# Mutating an antibody Fv against 7,8-dihydroneopterin aldolase

The target was 7,8-dihydroneopterin aldolase from a Chloroflexota bacterium.

Target sequence: MNHSSDRIILNEMNFFAYHGVYPDEKKNGQNFIVDLELYTDLSTAGKSDNLKHTIDYSNVYEIIKQIMETSSKNLLESLCEEISKTLLESFKISSVRIKIKKPDIKLSGDEIGYAAIEIFRTKI

Starting Fv, with the heavy chain (HC) and light chain (LC) each numbered sequentially: VH: EVQLVESGGGLVQPGGSLRLSCAASGLTLRYYIMSWVRQAPGKGLEWVSVFEFSGKTNNADSVKGRFTISRDNSKNTLYLQMNSLRAEDTAVYYCARVGFGGEMDVWGQGTTVTVSS VL: DIQMTQSPSSLSASVGDRVTITCRASQSINSYLNWYQQKPGKAPKLLIYADTSLQSGVPSRFSGSGSGTDFTLTISSLQPEDFAIYYCQESDLNGGTLTFGPGTKVDIK

This is the structural model for those sequences.
């Protein structure tokens, strides 16, 4: 049976970082919230109960943390692309869905709930 | 495409110093574990040094105290500073990307270091 | 202090043969074992990682097995391009060290 919808989920990862196009974003920083789905077959690990047969999501978190906290991007789109590329190269996964939110964003001086970018990428 | 290109090899006298470079393209080095591996003429592979994801480094006992691995994020380049070189350090030196299971899935072409009078 | 050995040190085989190379650690490893192929004048190429997982782009005739101290690389039907030196490599999950075996040379019979 095809298990193409199996995935590992890391949601609500919070980072304080300095991404954005505006000088105050680059100087002051803000919170970013990352949601992530890694698509991979989980059946082997489920049968074997062996960590070697799955992806250690602690390692996934560390990669996200490094990218979020040690880079400075103008656009969330660029950040999503870099994260997805790195994850697809680092782990045996078929595809990744990533969403990055700015929960403290103001538009025209007004607060809104959040602005976000979400992408889906498949290993070529 | 992901590429690692080593440079800085050459002929050096015993006791001398040399700095090897590994320039990366198609990947951002600070997101990955990186390592140096060497191979003496006609011999097998020998691990030399690792730059771990946390920024922590570790060297093989054979080079500890003499070699230092480092990274320049602005240049996307890994370095191996080799001091107090000995004849047994003569080898082709490779840099490699290291996965979380220790597997080296991307290798450079290597650079040759010859330590001779 | 883990020592790695490989057996045999060299072998001669014909195209189509089944080839088995063993790797033994001096003590049980709680880490991953990886396999590489190296041709003359070339960098090593990853074949097998995490004991048994086939690297992307590697032909399915290559397989890895084993655990603990004893690991095996198998080539089910040897091809002309498979004549090379094969290395196993132990990786310590927590120690930050990497150890290669001494290599096994596979030659044309």
């Amino acid at each position: 049976m095809n298990h193409s919808s199996d995935r590992i989920i890391l949601n609500e990862m919070n980072f304080f970082a300095y991404h954005g196009v505006y000088p105050d974003e680059k100087k002051n920083g803000q919170n970013f919230i990352v949601d992530l789905e890694l698509y991979t077959d989980l059946s082997t690990a489920g049968k074997s109960d062996n960590l070697k047969h799955t992806i250690d999501y602690s390692n996934v978190y560390e990669i996200i943390k490094q990218i979020m906290e040690t880079s400075s991007k103008n656009l969330l789109e660029s950040l999503c692309e870099e994260i997805s590329k790195t994850l697809l190269e680092s782990f045996k996964i078929s595809s990744v869905r990533i969403k990055i939110k700015k929960p403290d964003i103001k538009l025209s001086g007004d607060e809104i709930g959040y602005a976000a970018i979400e992408i889906f990428r498949t290993k070529i | 495409e992901v590429q690692l290109v080593e440079s800085g090899g050459g002929l050096v006298q015993p006791g001398g110093s040399l700095r090897l470079s590994c320039a990366a393209s198609g990947l951002t080095l600070r997101y990955y574990i990186m390592s140096w591996v060497r191979q003496a003429p006609g011999k097998g592979l020998e691990w030399v040094s690792v730059f771990e994801f946390s920024g922590k480094t570790n060297n093989a006992d054979s080079v500890k105290g003499r070699f230092t691995i480092s990274r320049d994020n602005s240049k996307n380049t890994l370095y191996l500073q080799m001091n107090s070189l000995r004849a047994e350090d003569t080898a082709v030196y490779y840099c490699a990307r290291v996965g979380f299971g220790g597997e080296m899935d991307v290798w450079g072409q290597g650079t040759t270091v010859t330590v001779s009078s | 202090d883990i020592q790695m050995t490989q057996s045999p040190s060299s072998l001669s085989a014909s195209v189509g043969d089944r080839v088995t190379i063993t790797c033994r650690a001096s003590q049980s490893i709680n880490s991953y074992l990886n396999w590489y192929q190296q041709k003359p004048g070339k960098a090593p190429k990853l074949l097998i990682y995490a004991d048994t997982s086939l690297q992307s782009g590697v032909p399915s005739r290559f397989s890895g097995s084993g655990s603990g101290t004893d690991f095996t690389l198998t080539i089910s039907s040897l091809q002309p391009e498979d004549f090379a030196i094969y290395y196993c490599q132990e990786s310590d999950l927590n120690g930050g060290t990497l150890t290669f075996g001494p290599g096994t040379k596979v030659d044309i019979k």

Every structure here was computed, and every judgment of binding came from a predicted interface score rather than a measurement.

## Trial 1: HC F53M + R97E

In the starting design, our first template, HC F53 in CDR-H2 lay against the target's helical E62, I63 and Q66, with its backbone hydrogen-bonded to Q66. HC R97 in CDR-H3 formed a salt bridge with target E89.

The double mutant was predicted to bind worse and was dropped. It could not be placed reliably on the target. Losing a flat ring and putting an acid opposite E89 were both plausible costs, but the trial did not separate them.

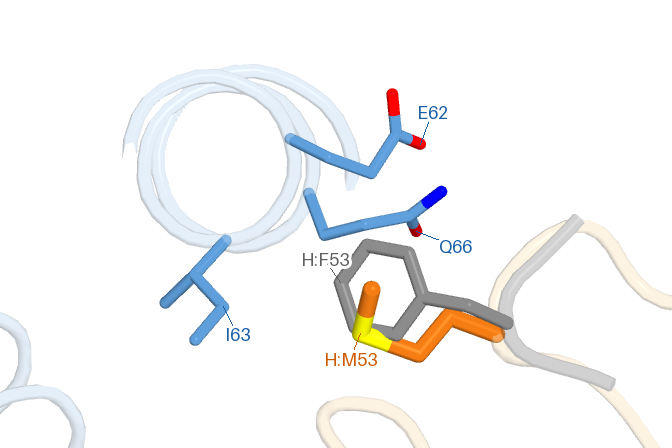
HC F53M beside target E62, I63 and Q66, with the old side chain gray, the new one orange and the target's residues blue. These views use one predicted model apiece and draw its polar contacts as dashes; some don't hold up in repeat predictions, and the text doesn't count them.

## Trial 2: HC R30S

HC R30 in CDR-H1 rested on target T70 and hydrogen-bonded to both its side chain and its backbone.

The mutant was superior by the score and became the template. S30 gave up T70 and made a backbone hydrogen bond to target Q66. Perhaps the arginine's contacts had not repaid the cost of ordering so long a side chain.

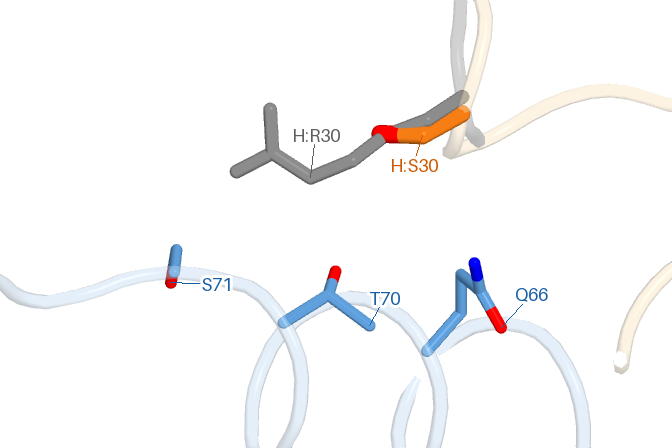
HC R30S with target Q66, T70 and S71.

## Trial 3: HC Y32R

HC Y32, also in CDR-H1, leaned on target T86 and donated a hydrogen bond to E89.

Arginine was predicted to be severely damaging, and the tyrosine stayed. No dependable binding mode emerged. Although a cation might seem suited to E89, HC R97 already paired with it, and a second arginine may have crowded the site without replacing the ring's packing.

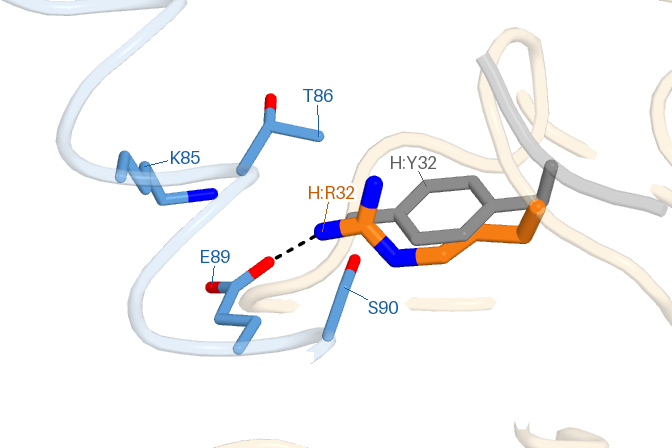
HC Y32R with target K85, T86, E89 and S90.

## Trial 4: HC Y31L + E52R

HC Y31 in CDR-H1 packed against target I67 and E82 and hydrogen-bonded to the latter. HC E52 in CDR-H2 had no consistent partner on the target.

This variant was a far poorer predicted binder and was discarded, its orientation left uncertain. Leucine probably lacked the tyrosine's reach, although the charge reversal at HC 52 could also have disturbed the loops.

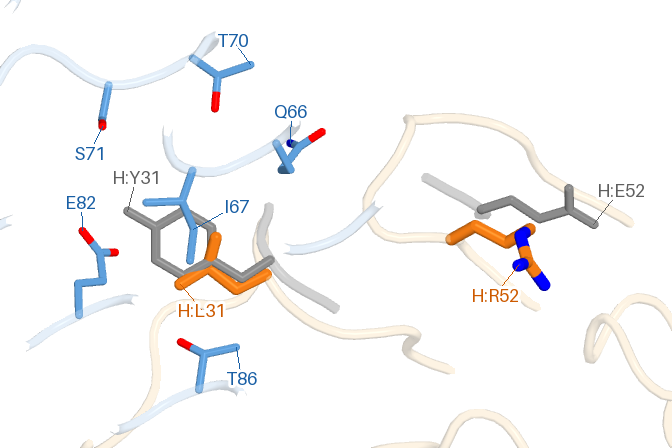
HC Y31L + E52R with target Q66, I67, T70, S71, E82 and T86.

## Trial 5: HC G99A + LC Y49I

HC G99 in CDR-H3 made no lasting contact, while the framework residue LC Y49 only grazed target K92.

The pair was predicted to be tolerated, scoring about level with the template, and was not adopted. A99 brushed target E89 and S90, I49 lost touch with the target, and the Fv shifted. HC Y31 gained packing on Q66 but lost its hydrogen bond to E82, while LC S31 and D51 lost their hydrogen bond and salt bridge, respectively, to target K52. Gains and losses may have cancelled.

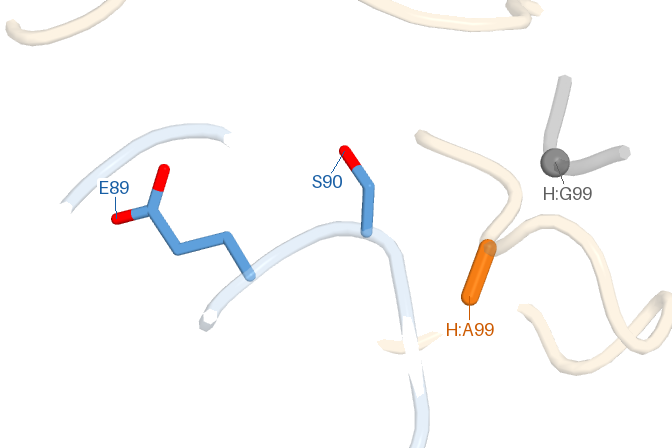
HC G99A with target E89 and S90.

## Trial 6: HC S30Q + F100V

HC S30 reached target Q66 through its backbone, and HC F100 in CDR-H3 nestled against target N59, I63 and F91.

The combination was predicted to bind much worse and was set aside. No credible complex was modelled. Valine would cover less of that largely hydrophobic patch, though a longer side chain at HC 30 may also have hurt.

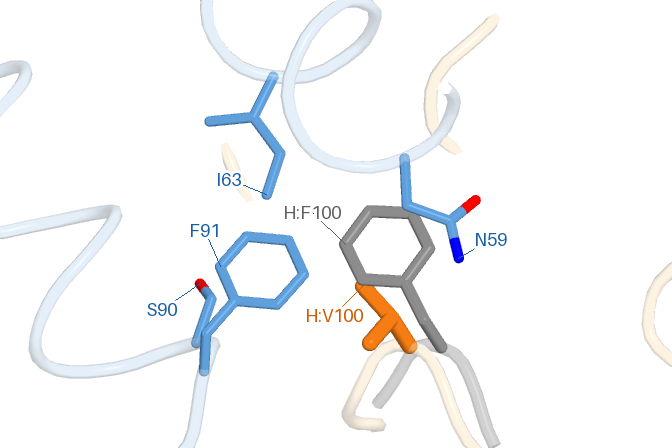
HC F100V with target N59, I63, S90 and F91.

## Trial 7: HC Y31S

This mutation changed only HC Y31, the ring that spanned target I67 and E82.

Serine was markedly inferior by the score, so the template stood. The Fv again had no well-defined placement. Serine retained a hydroxyl but could hardly bridge those two residues, suggesting that the tyrosine's size and shape mattered.

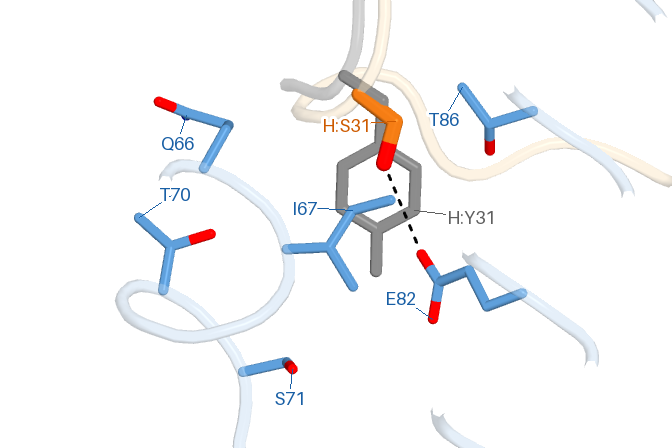
HC Y31S with target Q66, I67, T70, S71, E82 and T86.

## Trial 8: LC Y32F

LC Y32 in CDR-L1 lay against target K52.

Predicted binding was essentially unchanged, and the template kept its tyrosine. Phenylalanine packed on K52 too, so the hydroxyl appeared dispensable for that contact.

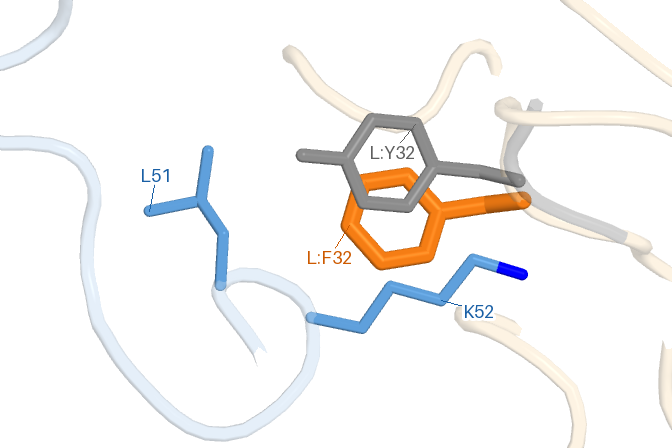
LC Y32F with target L51 and K52.

## Trial 9: HC Y32S + S54A

HC Y32 engaged target T86 and E89, whereas HC S54 in CDR-H2 just skimmed target Q66.

The result was a poorer predicted binder and was not kept. Neither new residue held a contact, and the salt bridge from HC R97 to E89 disappeared. HC Y31 picked up Q66, and HC E103 and D105 paired with target K92, evidently without making up the loss. The tyrosine may have helped organize the contacts around E89, though the alanine's share was unknown.

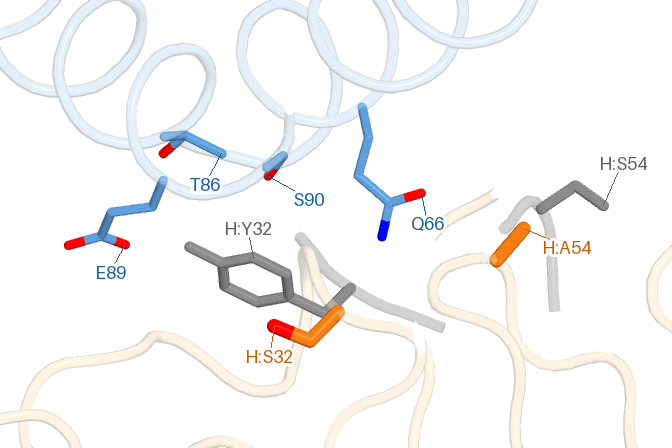
HC Y32S + S54A with target Q66, T86, E89 and S90.

## Trial 10: HC Y31V + Y32L

Between them, these adjacent HC tyrosines covered target I67, E82 and T86 and hydrogen-bonded to E82 and E89.

Replacing both was predicted to be very damaging, and the template was retained. The variant found no convincing fit. As the earlier mutations here had suggested, hydrophobicity alone seemed a poor substitute for long, flat rings with polar tips.

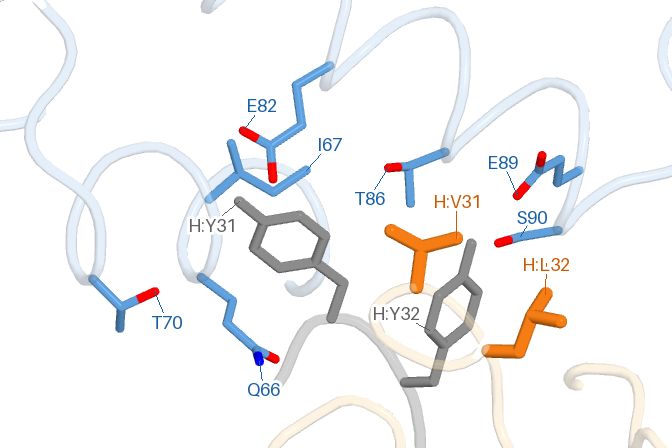
HC Y31V + Y32L with target Q66, I67, T70, E82, T86, E89 and S90.

## Trial 11: HC G99A + D105N

Neither HC G99 nor HC D105, both in CDR-H3, touched the target consistently.

This variant was predicted to bind far better and became the template. A99 settled on target S90, and N105 hydrogen-bonded to the backbone of E89. HC R97 added packing on E89, HC Y32 a hydrogen bond to T86, and HC Y31 packing on Q66, while the hydrogen bonds from HC S30 to Q66 and HC Y31 to E82 were lost.

Asparagine can donate a hydrogen bond where aspartate cannot, and it removed a negative charge near E89. Alanine may have filled a small gap. G99A had also been part of a neutral pair, but neither mutation was tested alone, so the credit stayed shared.

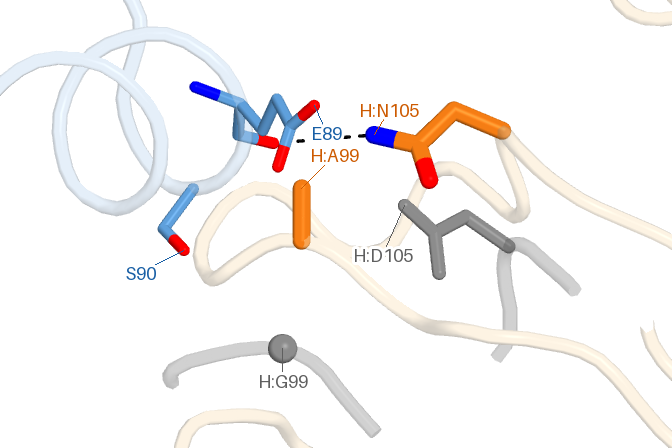
HC G99A + D105N with target E89 and S90.

## Trial 12: HC R97I

HC R97 now both packed against target E89 and formed a salt bridge with it.

The isoleucine mutant was far inferior by the score and was rejected. It gave no trustworthy model of the complex. Together with the trial containing R97E, this suggested that E89 needed a long, positively charged partner.

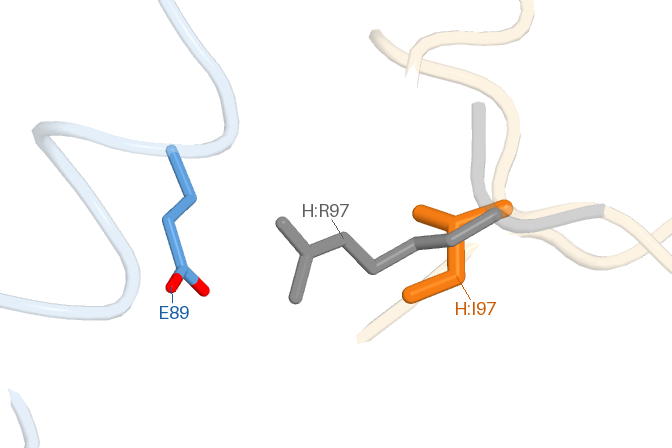
HC R97I with target E89.

## Trial 13: HC F100V

In this template, HC F100 contacted target N59, I63, S90 and F91 and shared a backbone-to-backbone hydrogen bond with S90.

Valine on its own was predicted to bind much worse, so phenylalanine remained. V100 preserved the hydrogen bond and still reached N59 and F91, but no longer packed on I63 or S90. HC F53 also came off Q66. The full ring was apparently needed to fill this patch and seat the neighboring loop.

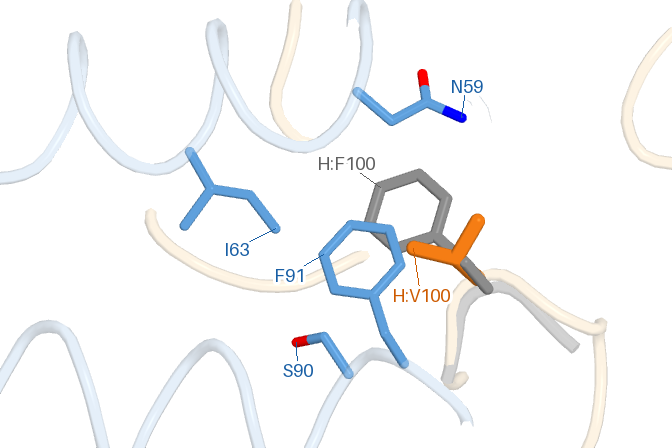
HC F100V with target N59, I63, S90 and F91.

## Trial 14: LC Y49I + N94D

LC Y49 made only glancing contact with target K92 and K123, and LC N94 in CDR-L3 had no stable partner.

The pair was predicted to be advantageous and became the template. I49 stood clear of the target, D94 formed a salt bridge with target K52, and LC Y32 gained packing on H53. The new charge pair was the likeliest explanation, although it was never isolated.

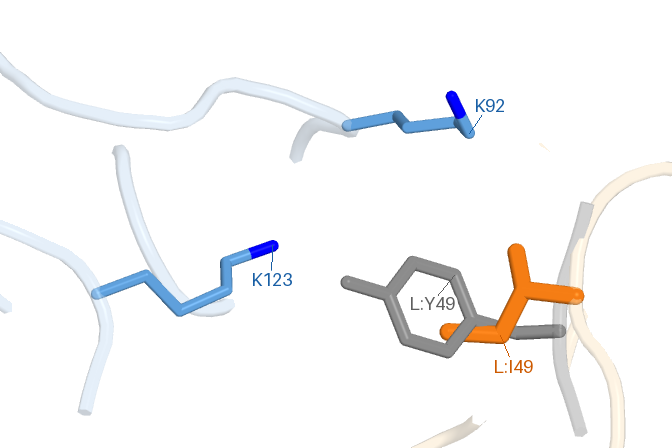
LC Y49I with target K92 and K123.

## The resulting design

The best design carried HC R30S + G99A + D105N and LC Y49I + N94D. It was a far better predicted binder than the start, with a confidently modelled interface.

Final Fv: VH: EVQLVESGGGLVQPGGSLRLSCAASGLTLSYYIMSWVRQAPGKGLEWVSVFEFSGKTNNADSVKGRFTISRDNSKNTLYLQMNSLRAEDTAVYYCARVAFGGEMNVWGQGTTVTVSS VL: DIQMTQSPSSLSASVGDRVTITCRASQSINSYLNWYQQKPGKAPKLLIIADTSLQSGVPSRFSGSGSGTDFTLTISSLQPEDFAIYYCQESDLDGGTLTFGPGTKVDIK

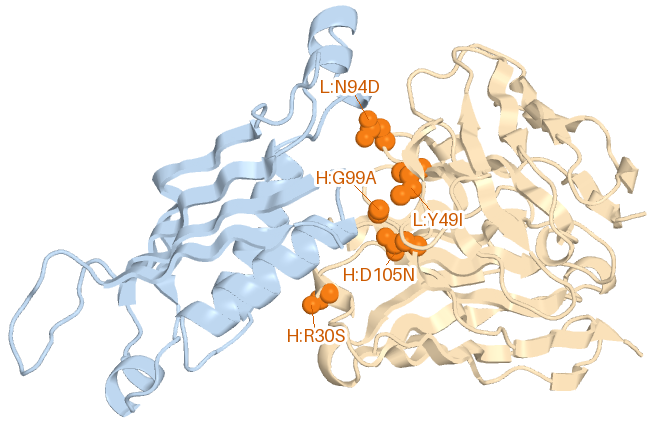
The whole final complex, with the target pale blue, the binder pale orange and the side chains that differ from the start as orange spheres.

## What the target wanted

The predictions favored aromatic rings across the target's helical face: HC Y31 over Q66, I67 and E82, HC Y32 on T86 and E89, and HC F100 against N59, I63, S90 and F91. HC F53 covered E62, I63 and Q66, though it was never mutated alone.

Around target E89 and S90, they favored arginine at HC 97, with a small alanine at HC 99 and a neutral hydrogen-bond donor at HC 105 introduced together. Serine outperformed arginine at HC 30. Target K52 appeared to suit acidic partners, supplied by LC D92 and D94, while LC 32 accepted either tyrosine or phenylalanine when tested.

The changes to avoid, by these predictions, were shrinking the rings at HC 31, 32 or 100, putting arginine at HC 32, and removing the positive charge at HC 97.